The target is PhnB, a protein from Actinomycetes annotated as a putative DNA-binding 3-demethylubiquinone-9 3-methyltransferase domain protein. The binding site spans several strands, a short helix and nearby loops, mixing methionines and aromatic rings with acidic residues.

Target sequence: MRARRRVPPGAAGRHRPAPPPEEARMSVRLNPYLHFESTGREALEFYRSVLGGELQIMTFGDMGAEGPVPPPEGVMHGYLETPDGFVLMASDGEPGREAGAPTGISVSLSGDDPGKLGGWFTALAEGGTIDVPFEKQMWGDLFGQVTDRFGVRWLGNAADPQA

Starting design, a 78-residue helical minibinder: MSRRARRFLRAFRRELEELRREAEASGLDVAEVLRSSDGLYRLARFARGILMRVPRSDLREVRERFPRIFYEIFFEER

Co-folded model of the target and the binder:
Amino acid sequence: MRARRRVPPGAAGRHRPAPPPEEARMSVRLNPYLHFESTGREALEFYRSVLGGELQIMTFGDMGAEGPVPPPEGVMHGYLETPDGFVLMASDGEPGREAGAPTGISVSLSGDDPGKLGGWFTALAEGGTIDVPFEKQMWGDLFGQVTDRFGVRWLGNAADPQA
Amino acid sequence: MSRRARRFLRAFRRELEELRREAEASGLDVAEVLRSSDGLYRLARFARGILMRVPRSDLREVRERFPRIFYEIFFEER
């Protein structure tokens, strides 16, 4: 058997992806869609304070909701786009139906800038729980895991540039 | 408003009008649906499906016009 595999492999990854076409043509994308019971605005504002960017929120009130269920101020759909090109979407769900995110999923932040990733990790940990401290691994990368104060799990990984 | 944003807003209007027609064809009063919590959550799931298809460059403009477009279609006011 073989084997396994490969640690660390040579980076056989492709070059930078081509930019999307500038014309109004359909494309594909992958982004987290986060579900909250009632804290979606606070969570999105928190993520904007950490990651930066533009936040757009449409509420149940924008659909004519008068309350109390759905609450007019609740997030019908929220969209955060960061300067680094990350997209997060979120909404508030029906009371009692949002039992929480499925286990086994984390939002991963990774790259080659330890200062930036360390800053993001530290900020995401505010009011939350550090599950794995953001520390150097035996081959040089920094890695950590946090559950933030809204219950969202994050991983951070930073390639440590060689001296 | 960009030409692409106008095209998306027209498609968005059309899909919401279709939703209204389906509700009416099933004998539902659209205003009653909008007052019920279950109806509003169901309509929100549909609207999210449309909103997730809006290109990143158009989303701000769509967000700014969404309440007016939604109101015009479901409450027939301009």

Every structure and binding effect described here is predicted by computation, not measured. At the outset, the binder meets the target through helices 3 and 4. All edits are to the binder, and each candidate is built from and compared with the parent sequence, the best design so far.

How does p.Arg56Met, in helix 4, affect predicted binding?

Result: The candidate ranks better and becomes the parent sequence. Arginine contacts only target Glu81, forming a salt bridge. Methionine gives up that bridge but lies against target Glu54, Gln56, Tyr79, Leu80 and Glu81, suggesting that broad packing outweighs one charge pair here.

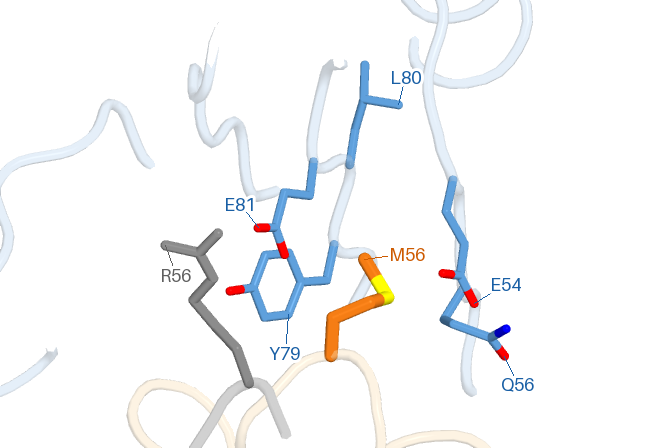
The p.Arg56Met edit, with the old side chain gray, the new one orange, and target Glu54, Gln56, Tyr79, Leu80 and Glu81 blue. Only one of the repeated predictions is pictured each time, with dashes for its possible hydrogen bonds; the text follows the consensus of the predictions, so the two can differ.

What follows from p.Asp38Glu, p.Tyr41Trp and p.Ala44Pro, all in helix 3?

Result: Predicted binding is weaker. Binder residue 38 leaves the like-charged target Glu94, tryptophan adds target Pro71 and Gly93 to tyrosine's contacts, and proline retains alanine's partners, target Phe60 and Met76. These contacts do not explain the loss, though proline may strain the helix.

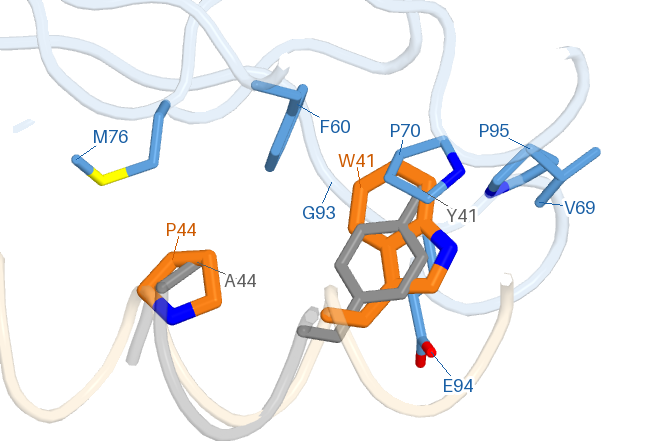
The p.Tyr41Trp and p.Ala44Pro edits near target Phe60, Pro70 and Met76.

How does p.Phe12Asp in helix 1 fare alongside p.Leu40Thr and p.Tyr41Trp?

Result: The candidate ranks far worse and cannot be placed reliably on the target. In the parent sequence, binder Phe12 touches target Met63, and binder Leu40 touches target Ala65 and Pro70. Making both polar may undermine hydrophobic packing, but no edit is isolated.

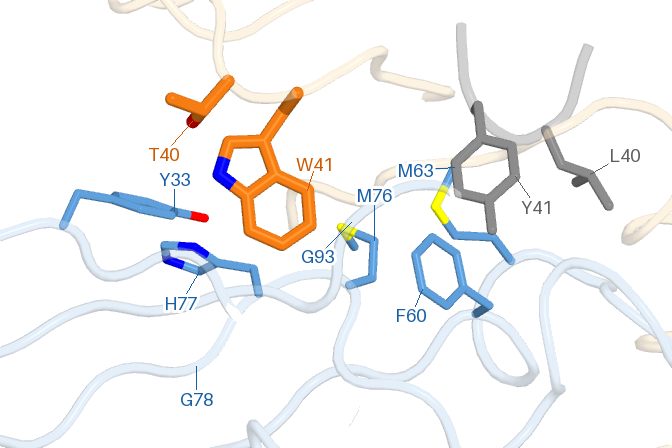
The p.Tyr41Trp and p.Leu40Thr edits overlaid on the parent's pose, with target Phe60, Met63 and Met76.

What does p.Arg48Ile do in helix 3?

Result: The predicted effect is negative. Arginine hydrogen-bonds to the backbone of target Met76 and Asp92. Isoleucine contacts target Tyr33 and Met76, but its side chain cannot donate hydrogen bonds, which probably accounts for the loss.

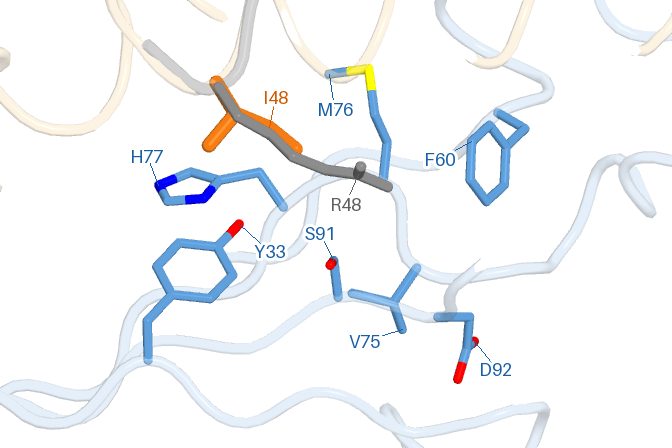
The p.Arg48Ile edit among target Tyr33, Met76, Ser91 and Asp92.

What is the effect of adding a hydroxyl in helix 4 with p.Phe66Tyr?

Result: The edit is predicted to be deleterious. Phenylalanine rests against target Met63 and Met76, whereas tyrosine keeps no consistent contact. A polar hydroxyl may fit poorly among these methionines.

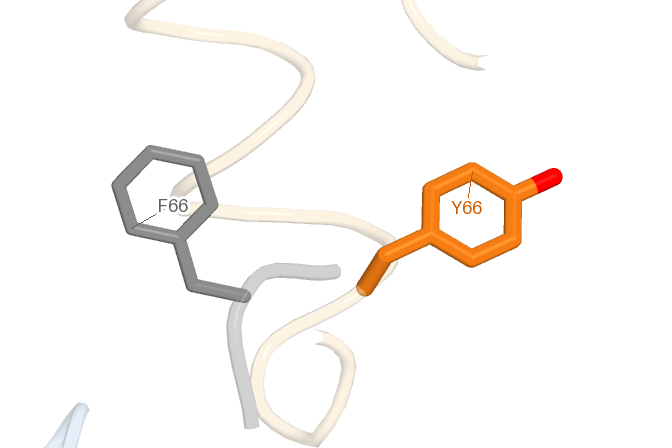
The p.Phe66Tyr edit, with no target residue near enough to draw.

How does p.Leu51Pro, in helix 3, compare?

Result: It brings a large predicted loss. Leucine sits on target Met58, Met76 and His77, while the proline candidate has no dependable binding arrangement. Proline is smaller and lacks a backbone amide hydrogen, so both packing and helix may suffer.

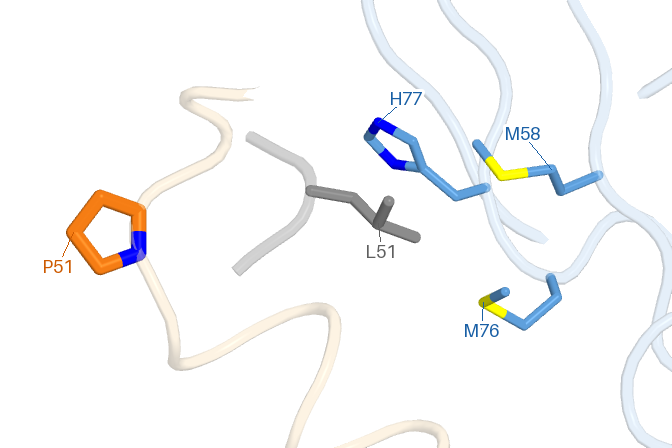
The p.Leu51Pro edit overlaid on the parent's pose, beside target Met58, Met76 and His77.

What happens with p.Arg63Met in helix 4?

Result: The candidate ranks worse. Arginine lies against target Met58 and Asp62, and methionine against target Gln56, Ile57, Met58 and His77. Meanwhile, binder Met56 loses target Glu54 and Gln56. That disruption, or removing a positive charge beside an aspartate, may outweigh the new packing.

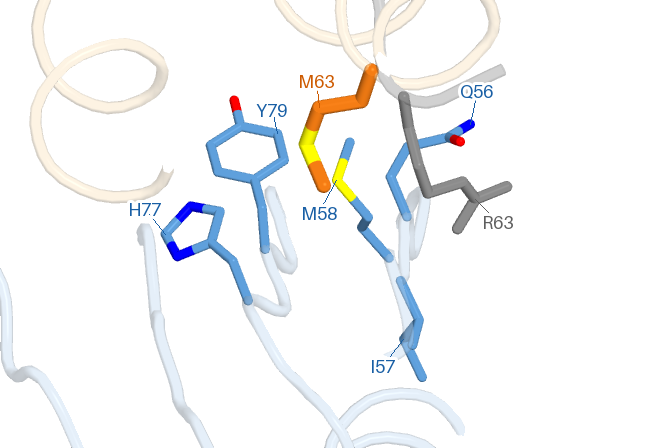
The p.Arg63Met edit with target Gln56, Ile57, Met58 and His77.

How does p.Arg7Tyr in helix 1 combine with p.Leu51Gln?

Result: Predicted binding is much weaker. Tyrosine finds new contacts with target Pro21 and Ala24, but glutamine loses target Met58 and Met76, keeping only His77. Placing a polar amide on this hydrophobic patch is a likely cause, although neither edit is tested alone.

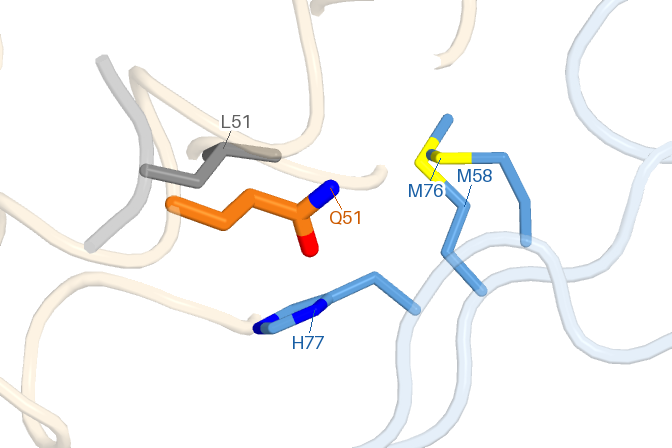
The p.Leu51Gln edit with target Met58, Met76 and His77.

What comes of p.Arg4Glu and p.Ser26Ala in helix 1, plus p.Ser37Pro in helix 3?

Result: There is a predicted gain, and all three edits carry forward. Neither new helix 1 residue engages the target steadily, and proline, like serine, touches target Val69. Binder Leu40 gains target Met63, while binder Arg60 loses its salt bridge to target Glu54. Proline may suit the start of a helix, but the credit belongs to the combination.

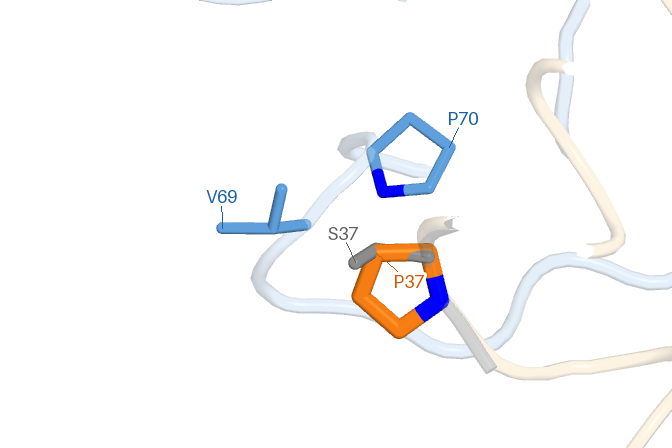
The p.Ser37Pro edit beside target Val69 and Pro70.

Where does a candidate with p.Arg48Ala and p.Met56Ile rank?

Result: It ranks far worse. Alanine only grazes the target, losing arginine's hydrogen bonds, while isoleucine keeps all of methionine's partners except target Leu80. The earlier loss with p.Arg48Ile points to position 48 as a probable contributor.

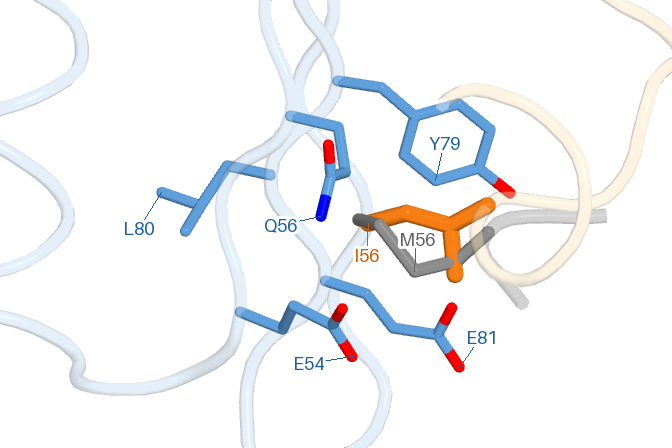
The p.Met56Ile edit with target Glu54, Gln56, Tyr79, Leu80 and Glu81.

What do p.Leu59Met and p.Pro67Lys do together in helix 4?

Result: The pair is predicted to be beneficial and joins the parent sequence. Methionine retains leucine's contacts with target Gln56 and Tyr79. Lysine reaches target Asp62, which proline no longer touches consistently in the parent. Complementary charge or a more regular helix could help, though the edits' effects cannot be separated.

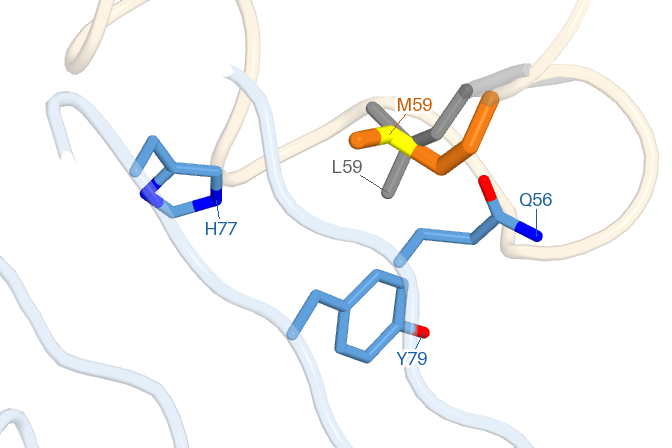
The p.Leu59Met edit near target Gln56, His77 and Tyr79.

How does p.Glu18Leu, in helix 1, fare?

Result: It is predicted to be neutral and is not kept. Neither side chain makes lasting contact with the target, consistent with a position outside the interface.

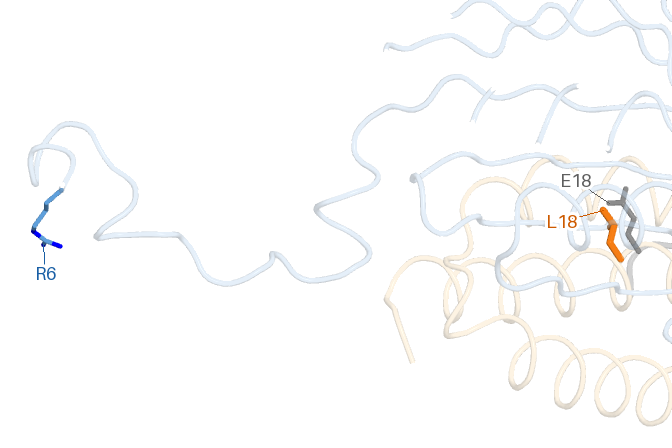
The p.Glu18Leu edit with target Arg6.

What is the predicted effect of p.Met56Lys?

Result: It is strongly negative. Lysine forms a salt bridge with target Glu81 but loses methionine's contacts with target Glu54 and Gln56, and binder Arg48 and Leu51 stop packing against target Met76. As with the original arginine, a charge pair seems a poor substitute for broad packing.

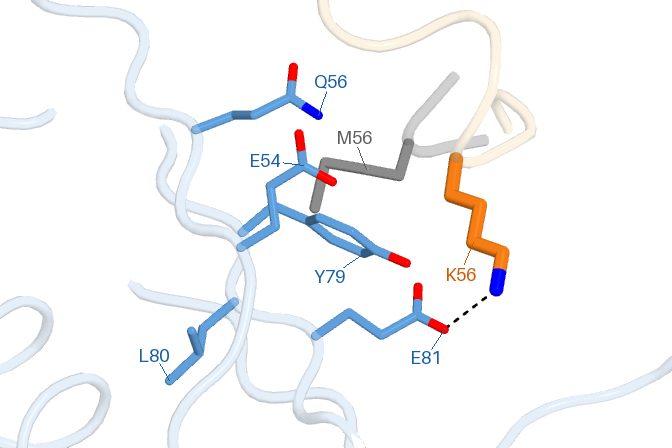
The p.Met56Lys edit with target Glu54, Gln56, Tyr79 and Glu81.

What changes with p.Met52Thr in helix 3?

Result: Predicted binding is stronger, and the edit carries forward. Threonine preserves the backbone hydrogen bond to target Arg29 and the contact with target Tyr33, and adds target Met89. Binder Arg48 also regains target Ser91 and its bond to the Asp92 backbone, perhaps because the shorter side chain leaves it room.

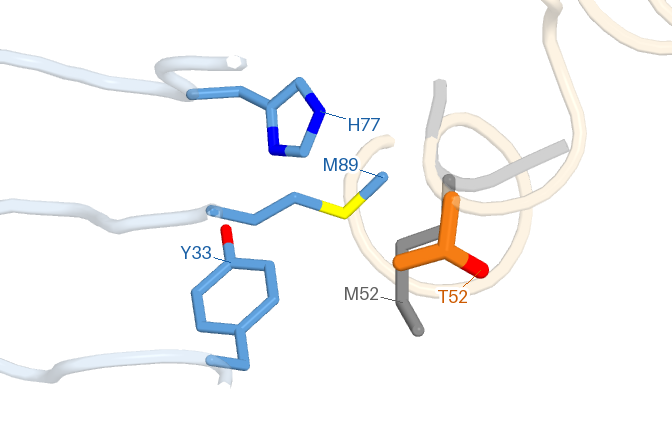
The p.Met52Thr edit beside target Tyr33, His77 and Met89.

How does p.Phe12Tyr affect the ranking?

Result: The candidate ranks about the same, so the parent sequence stands. Tyrosine touches target Met63, which phenylalanine no longer does steadily, but binder Tyr41 loses target Val69. Such small shifts may cancel out.

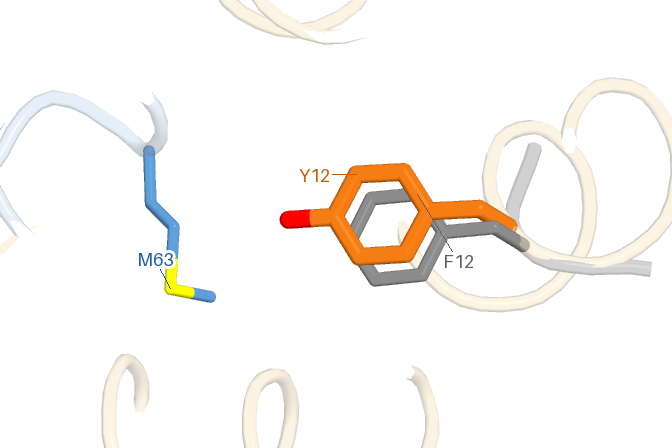
The p.Phe12Tyr edit beside target Met63.

What follows from p.Phe8Ala in helix 1, with p.Gly39Val and p.Arg48Ile in helix 3?

Result: The predicted loss is large. Isoleucine again forfeits the hydrogen bonds to target Met76 and Asp92, and binder Arg35 loses target Gly64 and Glu66. Binder positions 8 and 39 have no stable target contact before or after, so any effect they have may act through the binder's fold.

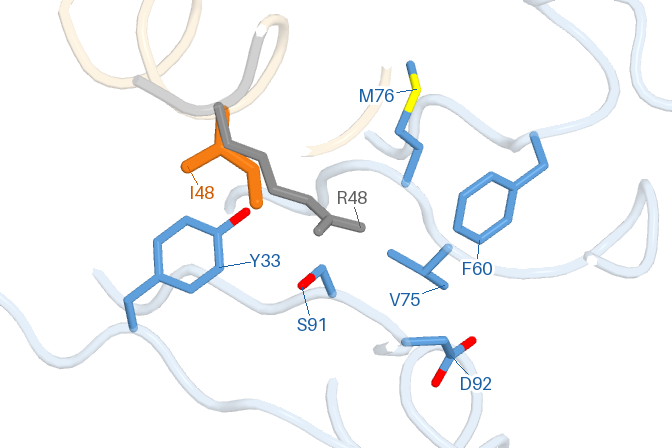
The p.Arg48Ile edit with target Tyr33, Met76, Ser91 and Asp92.

How do p.Arg45Tyr, p.Leu51Asn and p.Phe66Tyr fare across helices 3 and 4?

Result: The candidate ranks far worse, and its placement on the target is uncertain. The edits remove the arginine paired with target Glu94 and add polarity at two positions facing target Met58 and Met76. This fits earlier losses at binder positions 51 and 66, without revealing each edit's share.

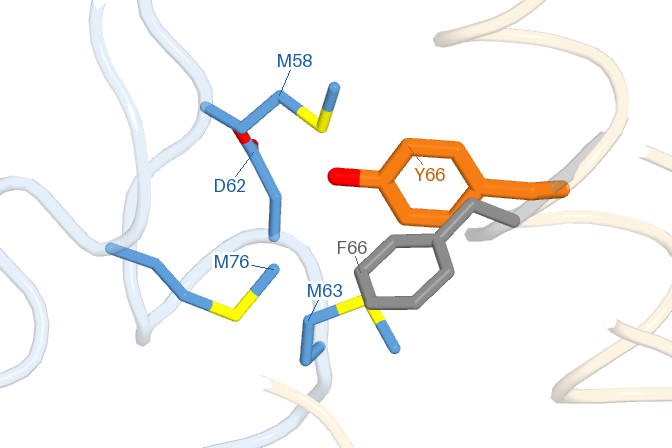
The p.Phe66Tyr edit with target Met58, Asp62, Met63 and Met76.

The best design overall carries p.Arg4Glu, p.Ser26Ala, p.Ser37Pro, p.Met52Thr, p.Arg56Met, p.Leu59Met and p.Pro67Lys. It ranks far better than the starting design, and its interface is predicted with confidence.

Final sequence: MSREARRFLRAFRRELEELRREAEAAGLDVAEVLRSPDGLYRLARFARGILTRVPMSDMREVRERFKRIFYEIFFEER

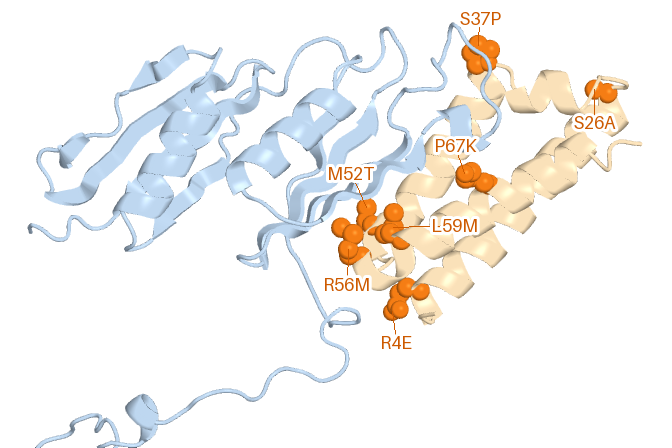
The final complex, with the target pale blue, the binder pale orange and side chains that differ from the start as orange spheres.

The predictions favor a binder that covers target Met58, Met63 and Met76 with nonpolar side chains, notably leucine at binder position 51 and phenylalanine at 66. They also favor arginine at 48 to hydrogen-bond to the target backbone, compact threonine at 52 against target Tyr33 and Met89, and flexible, uncharged methionine at 56 across the strands around target Tyr79.

Around this center, binder Pro37, Leu40 and Tyr41 cover the loop bearing target Val69 and Pro70, and binder Met59 adds strand packing. Binder Arg35, Arg45 and Arg63 pair with target Glu66, Glu94 and Asp62, respectively, with binder Lys67 also beside that aspartate. Of these surrounding positions, only 63 is tested alone.

The predictions argue against replacing binder Arg48 or Arg63 with nonpolar residues, placing a positive charge at 56, adding a hydroxyl at 66, or putting proline at 51. Polar residues at 51 also look unfavorable, though they appear only in combinations. Extra contacts alone do not ensure a predicted gain, especially when they displace existing ones.